The target is a CheW-like domain-containing protein from unclassified Nitrospinota.

Target sequence: MNLIVFLLENARYSLDVKNVEEIIPLPYITPLANLPSFIRGIINLRGAAVPVVDLRKRIGLKSKSDELNDTVIIVNFHDTITGLIVDRVLYVIDVYEDQFIPPPEMLNGIDVKYMYAAVQVDKQLTVVLNLDNILTLKEREELLGLDVCHADIG

Starting minibinder sequence: MSEEEEEELLEKVREFSAKLRERQEEIAEKKNVEERLEKFKELMREYREFVEEHAEEIEASKNPVYEEVFDMFPIFLVKLYIIYYKKKRR

Co-folded model of the target and the binder:
């Protein structure tokens, strides 16, 4: 399994690379009304409107203002294209399932439901996020409705 | 940190960065996609080890050049890895 490793605040998190389409610098985000608070708005990705998730806010970390070094990880998960805002992308690691350990019960106040596992790399603990709980079926269905209505936003 | 120590660190950083770019280009020329992915992970490991070895000197220096090199270069490596990974999956 290949994990993309990134920072949120002071801790390392990761996702399976199989769900990642690309990584881009944080572009201008077009705000939209009536979205959940963890949805920052939409971005223009080569002419397509893509909703972006404030991943800190989604998992219960302290919010921060956008910074120029912020990065968006574009994921394709269950045929839904979504951007995840992260503080910094670090590297890719190769891990095997026998290296997974139970996630810490409490890490920075984050609910364990957002954690699939943990893995230790170079004496640093990395949390593998559970995408099913980051983007629920209901939320993905809502985002698909938004994408149909706002296709080709520039 | 003395001026002499800072100049030595900067020279090491520039030399390592040039070596990484050269190796990235060599890896990109490999015909086997799986071999490219493995070599690219090795390159990222070397990068992590270099940063860890010099972590105290980099922190003490506070030179913006080091932040740019150590912050931006990893993101470019990860972007390239993702491109290669997707080509393997086709």
């Amino acid at each position: 399994m290949n994990l993309i490793v990134f920072l949120l605040e002071n801790a390392r998190y990761s996702l399976d690379v199989k769900n990642v389409e690309e990584i881009i610098p944080l572009p201008y985000i077009t705000p939209l009304a009536n979205l959940p608070s963890f949805i920052r708005g939409i971005i223009n990705l080569r002419g397509a409107a893509v909703p972006v998730v404030d991943l800190r806010k989604r998992i219960g970390l302290k919010s921060k203002s956008d910074e120029l070094n912020d990065t968006v990880i574009i994921v394709n998960f269950h045929d839904t294209i979504t951007g995840l805002i992260v503080d910094r992308v670090l590297y890719v690691i190769d891990v095997y399932e026998d290296q997974f350990i139970p996630p810490p019960e409490m890490l920075n106040g984050i609910d364990v439901k957002y954690m699939y596992a943990a893995v230790q790399v170079d004496k640093q603990l990395t949390v593998v996020l559970n995408l099913d709980n980051i983007l629920t079926l209901k939320e993905r269905e809502e985002l698909l409705g938004l994408d149909v209505c706002h296709a080709d936003i520039g | 940190m003395s001026e002499e120590e800072e100049e030595e660190l900067l020279e090491k950083v520039r030399e390592f960065s040039a070596k990484l770019r050269e190796r990235q280009e060599e890896i990109a020329e490999k015909k086997n996609v799986e071999e490219r992915l493995e070599k690219f992970k090795e390159l990222m490991r070397e990068y992590r080890e270099f940063v860890e070895e010099h972590a105290e000197e980099i922190e003490a220096s506070k030179n913006p050049v080091y932040e740019e090199v150590f912050d931006m270069f990893p993101i470019f490596l990860v972007k390239l890895y993702i491109i290669y990974y997707k080509k393997k999956r086709r």

All structures and binding effects described here are computed predictions, and none is an experimental measurement.

## Mutant 1: K79→F and K86→Y

Two lysines in binder helix 3 become aromatic. In the starting design, the current lead, K79 rests against target I23, while K86 forms a salt bridge and a backbone hydrogen bond with target E21. On the modelled evidence, the pair is a large loss for binding and is not kept. The mutant cannot be placed reliably on the target, so its contacts are unknown. Losing the positive charge beside E21 is a plausible cause, although the mutations are not tested separately.

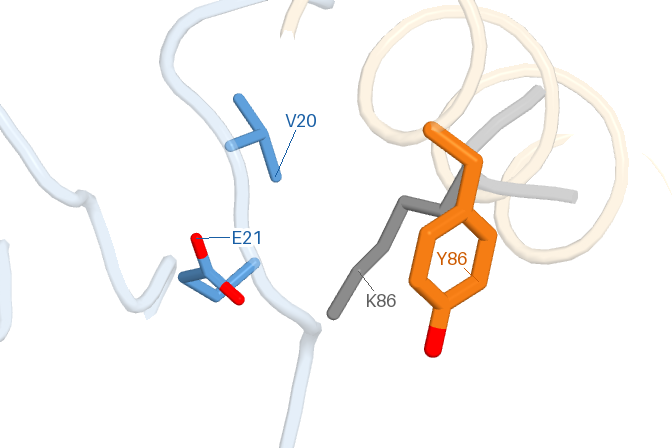
K86→Y overlaid on the earlier pose near target V20 and E21, with the old side chain gray, the new one orange and target residues blue. The close-ups each come from a single predicted structure, whose polar contacts are dashed; a bond that most other predictions lack is treated as absent in the text.

## Mutant 2: R48→W, D71→Q and I82→Y

Binder R48, in helix 2, lies against target Y91 and pairs with D122. In helix 3, D71 pairs with target R88, and I82 touches V20 and I23. The binder with these mutations is predicted to underperform the current lead by a wide margin and is dropped. No dependable binding geometry emerges. Removing charge partners from both helices while enlarging a hydrophobic contact offers several possible causes.

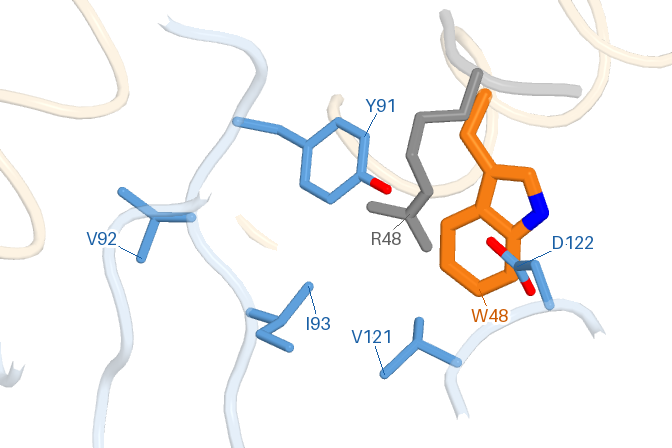
R48→W overlaid on the earlier pose near target Y91, V121 and D122.

## Mutant 3: K41→Y and I82→K

Binder K41, in helix 2, forms a salt bridge with target D94, and binder I82 sits against target V20 and I23. In this variant, the computed association with the target is weaker than in the current lead, which stays. The placement is again uncertain. Tyrosine cannot supply the charge that complements D94, and lysine probably suits the nonpolar V20 and I23 poorly, but either mutation could be responsible.

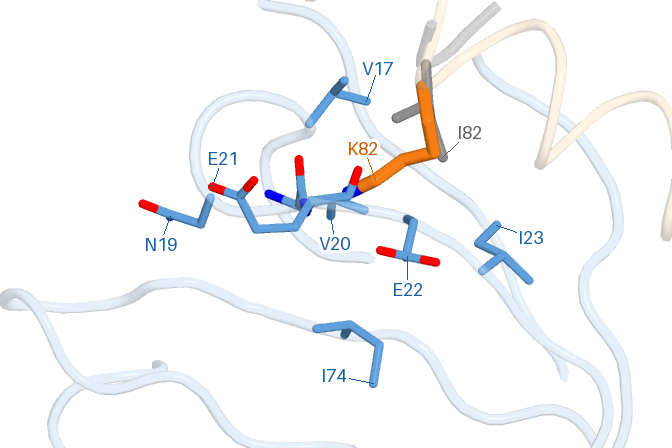
I82→K overlaid on the earlier pose near target V20, E21 and I23.

## Mutant 4: E52→D

Binder E52, in helix 2, only grazes target Q124. In the prediction, shortening it to aspartate appears to be about neutral, and it is not retained. D52 forms a salt bridge with target R12 and a hydrogen bond with Y91. However, both D52 and binder E49 now lie near the negative target D122, and this repulsion may offset the new bonds.

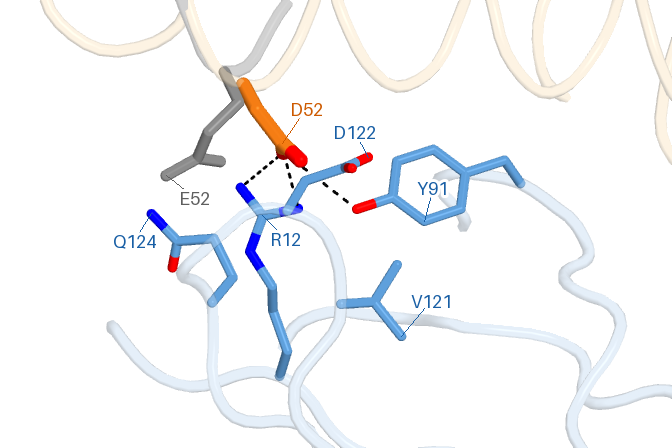
E52→D near target R12, Y91 and D122, with the old binder overlaid on the new pose.

## Mutant 5: A55→L

Binder A55, in helix 2, makes no persistent contact with the target. When A55→L is applied, the modelled interaction should strengthen, and this mutant becomes the current lead. Leucine reaches target L90. Binder V51 and E52 also settle against target Y91, with E52 hydrogen bonding to it, while K41, V78 and K79 give up some packing. The larger nonpolar side chain probably covers a hydrophobic surface that alanine cannot reach.

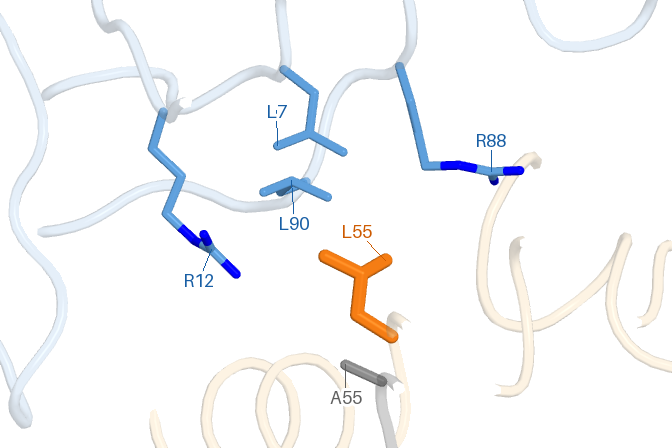
A55→L near target L7 and L90, with the old binder overlaid on the new pose.

## Mutant 6: R48→V

In the current lead, binder R48 lies against target Y91 and I93 and forms a salt bridge with D122. By the calculation, R48→V is a loss for binding and is set aside. Valine still touches Y91, but the I93 contact and the salt bridge disappear, and binder E52 now meets D122. Arginine's length and charge both seem useful here, since it can run along the aromatic ring and still reach the acid.

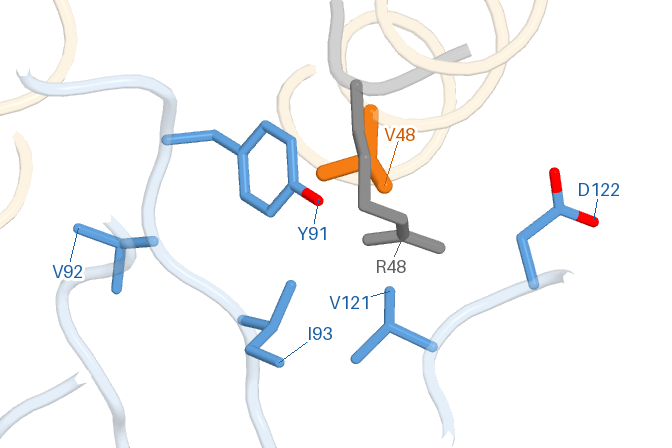
R48→V near target Y91, I93 and D122.

## Mutant 7: E67→H, P74→N and Y81→F

All three positions are in binder helix 3. E67 has no lasting target contact, P74 touches target V89, and Y81 lies against N2 and V92 and hydrogen bonds to N2. The binder with these mutations is predicted to outbind the current lead and replaces it. None of the new side chains holds a consistent contact, and binder I82 loses target V20, so the contacts do not explain the gain. Replacing proline may make the helix more regular, but that effect is not isolated.

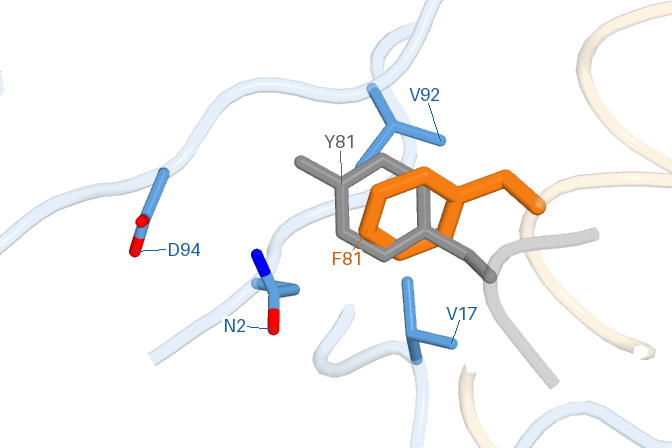
Y81→F near target N2, V17 and V92.

## Mutant 8: K41→V and E68→L

Binder K41 pairs with target D94, whereas E68, in helix 3, does not regularly touch the target. In this variant, predicted binding is weaker than in the current lead, and neither mutation is kept. V41 touches D94 without a salt bridge, and L68 finds no partner. New contacts elsewhere, including a salt bridge from binder E59 to target R88, do not make up the difference. The lost charge at position 41 is the likelier cause, though a contribution from E68→L cannot be excluded.

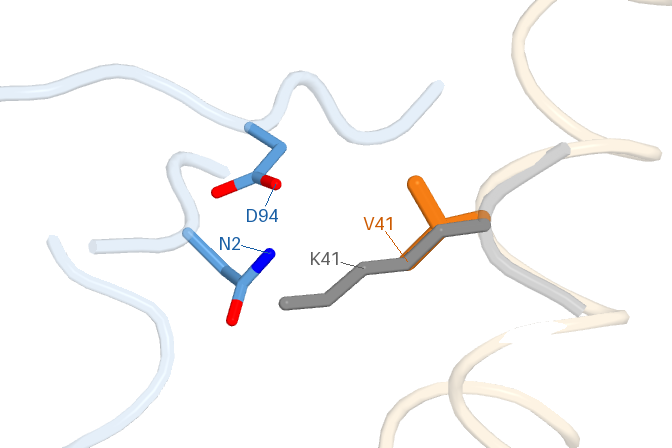
K41→V near target N2 and D94.

## Mutant 9: Y47→H

Binder Y47, in helix 2, makes only marginal contact with target L90. In the model, Y47→H appears to boost binding, and it joins the current lead. Histidine lies against target Y91, while binder D71 and K86 gain packing against target R88 and E21, respectively. The smaller ring may fit better beside Y91 and let the helices sit closer to the target.

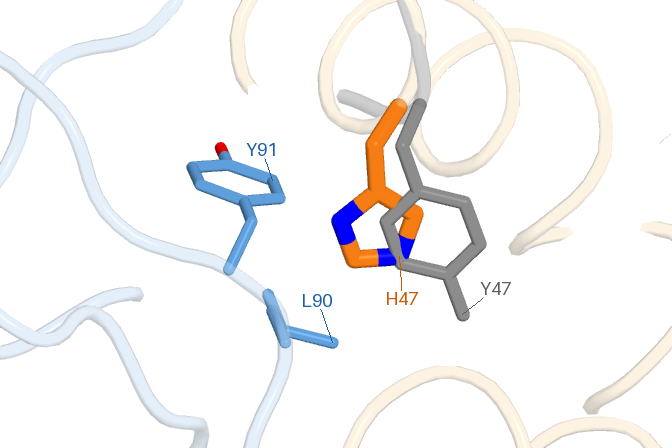
Y47→H near target L90 and Y91.

## Mutant 10: E22→K and H67→Y

Binder E22, in helix 1, has no regular target contact, while H67 now hydrogen bonds to target R88. When both mutations are applied, predicted binding should strengthen, and both are carried forward. K22 remains out of contact. Y67 exchanges the hydrogen bond for packing against L68 and N69 in a target loop, and binder I82 gains target I4. The broader ring on this loop is the more direct explanation, although the charge reversal at position 22 could also contribute.

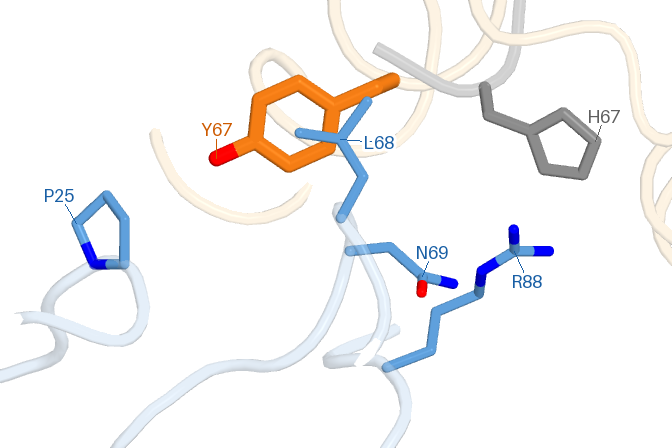
H67→Y near target L68, N69 and R88.

## Mutant 11: R48→V and I58→V

Binder R48 now contacts target Y91 and V121 and pairs with D122, while I58, also in helix 2, brushes target R88. Judged by the prediction, the pair is a large loss for binding and is discarded. V48 touches L90 and Y91 but reaches neither V121 nor D122, and V58 has no stable contact. Binder H47 and V51 lose Y91, and binder E38 approaches the like-charged target D94. Loss of the arginine probably unsettles helix 2, consistent with mutant 6, and I58→V may add to the cost.

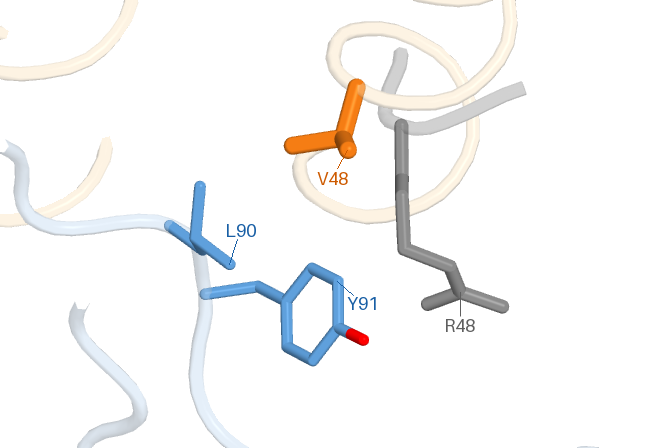
R48→V near target L90 and Y91, with the old binder overlaid on the new pose.

## Mutant 12: E52→D

Binder E52 now forms a salt bridge with target R12, hydrogen bonds to Y91 and lies against Y91 and Q124. The binder with E52→D is predicted to roughly match the current lead, so glutamate stays. Aspartate preserves these interactions but sits near target D122, and binder H47 and I82 lose target Y91 and I4, respectively. Together with mutant 4, this suggests that either acid can serve R12 and Y91, with no net benefit from the shorter one.

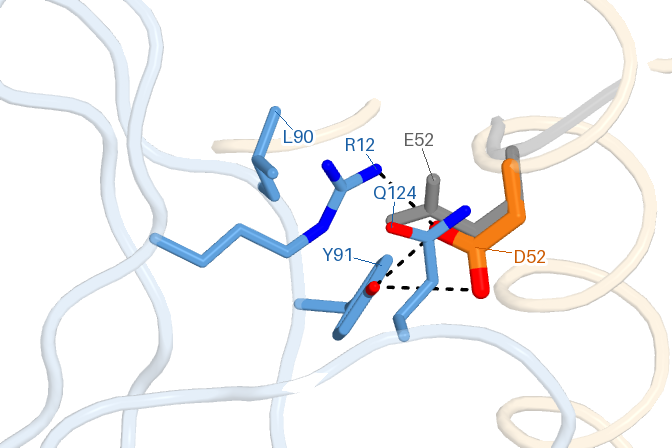
E52→D near target R12, Y91 and Q124.

## Mutant 13: F70→I and V78→P

In binder helix 3, F70 skims target R88, and V78 nestles among target I4, I23, V89, Y91 and V92. In this variant, modelled binding is far weaker than in the current lead, which is unchanged. I70 makes no sustained contact, and P78 retains only V89. Binder K41, R48 and D71 also lose some packing. Proline probably fills this hydrophobic patch poorly and may distort the helix, though its effect is not separated from that of F70→I.

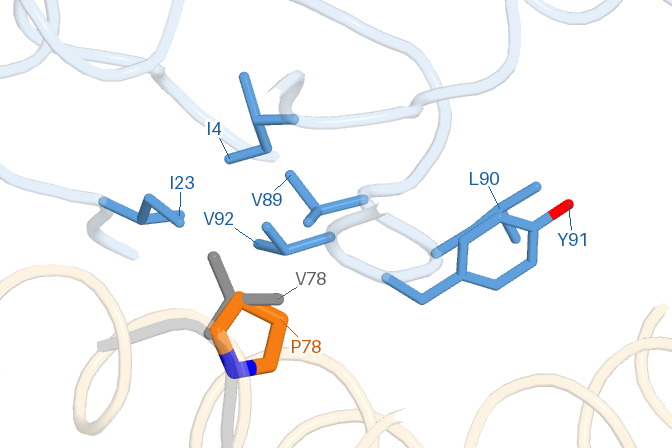
V78→P near target I4, I23, V89, Y91 and V92.

## Mutant 14: Y67→H and D71→M

Binder Y67 rests on target L68 and N69, and binder D71 lies against target R88 in a salt bridge. In the calculation, the pair appears to compromise binding severely and is not adopted. H67 hydrogen bonds to N69 and R88 but loses L68, while M71 touches N69 in place of R88. Binder E59 pairs with R88 instead, and binder M44 and I82 lose target Y91 and I23, respectively. Losing the D71 charge and the tyrosine packing probably shifts the binder at the expense of hydrophobic contacts.

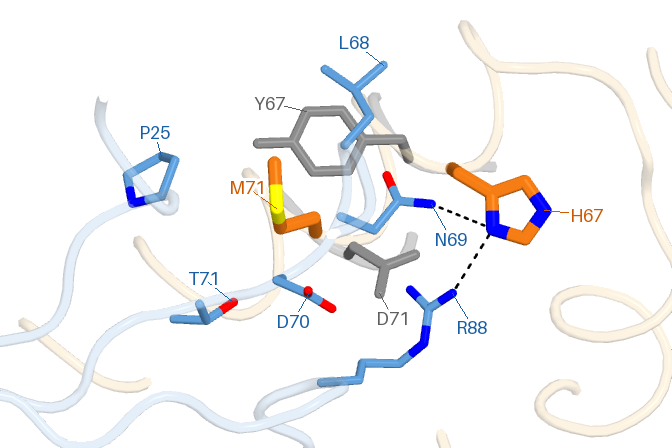
D71→M and Y67→H near target L68, N69 and R88.

## Mutant 15: N32→D, R48→V and Y67→H

Binder N32 lies in a loop with no steady partner on the target. Binder R48 engages target Y91, V121 and D122, and Y67 covers target L68 and N69. When these mutations are applied, predicted binding should weaken sharply, so the current lead stands. D32 and H67 hold no consistent contacts, and V48 keeps only Y91. Binder E52, L55 and I82 lose target Q124, L90 and I4, respectively. Weakened anchoring on both helices is a likely reason, but the individual shares are unknown.

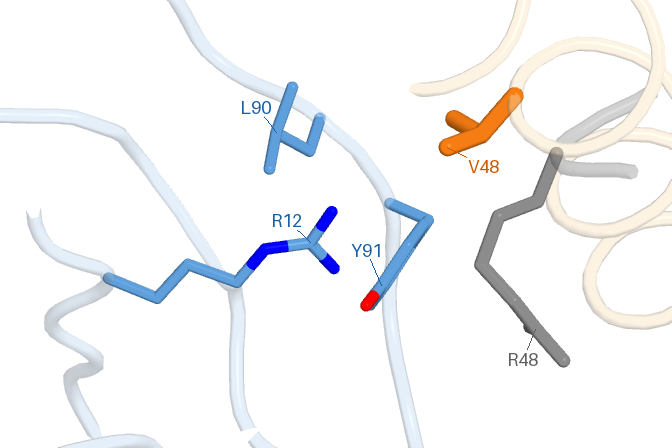
R48→V near target R12, L90 and Y91, with the old binder overlaid on the new pose.

## Final design and target preferences

The best design overall is mutant 10, which carries E22→K, Y47→H, A55→L, E67→Y, P74→N and Y81→F. It is predicted to bind far better than the starting design, and its interface is modelled with confidence.

Final sequence: MSEEEEEELLEKVREFSAKLRKRQEEIAEKKNVEERLEKFKELMREHREFVEEHLEEIEASKNPVYYEVFDMFNIFLVKLFIIYYKKKRR

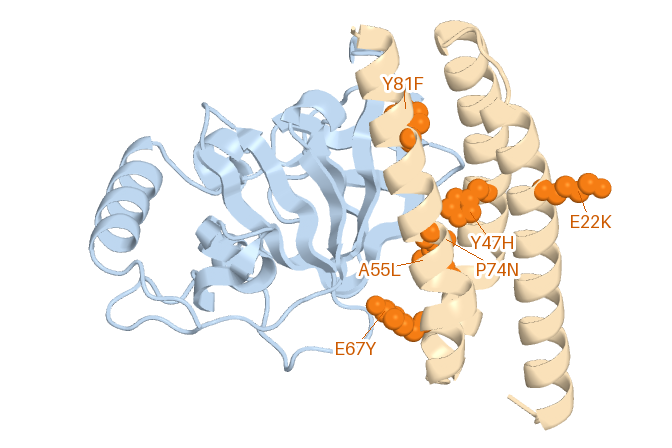
The whole final complex, with the target pale blue, the binder pale orange and side chains that differ from the start as orange spheres.

The predictions favor a binder that covers the target's hydrophobic strand residues with two helices. On helix 2, M44, H47, R48, V51 and E52 gather around target Y91, and L55 reaches L90. Leucine at 55 and histidine at 47 each improve predicted binding as single mutations. On helix 3, V78 and I82 supply aliphatic side chains to the patch around target I4 and I23. In the final model, binder F81 and Y85 extend aromatic packing to target N2 and V17, N74 touches L90, and Y67 covers L68 and N69.

Around this core, the predictions favor complementary charges: binder K41 with target D94, R48 with D122, D71 with R88, K86 with E21, and either acid at 52 with R12. The evidence is firmest for R48, whose replacement by valine alone lowers predicted binding. Support for K41, D71 and K86 comes from combined mutations.

The predictions disfavor exchanging these charges for uncharged side chains. With the same caveat about combined mutations, they also argue against proline at 78, lysine or tyrosine at 82, and a return to histidine at 67.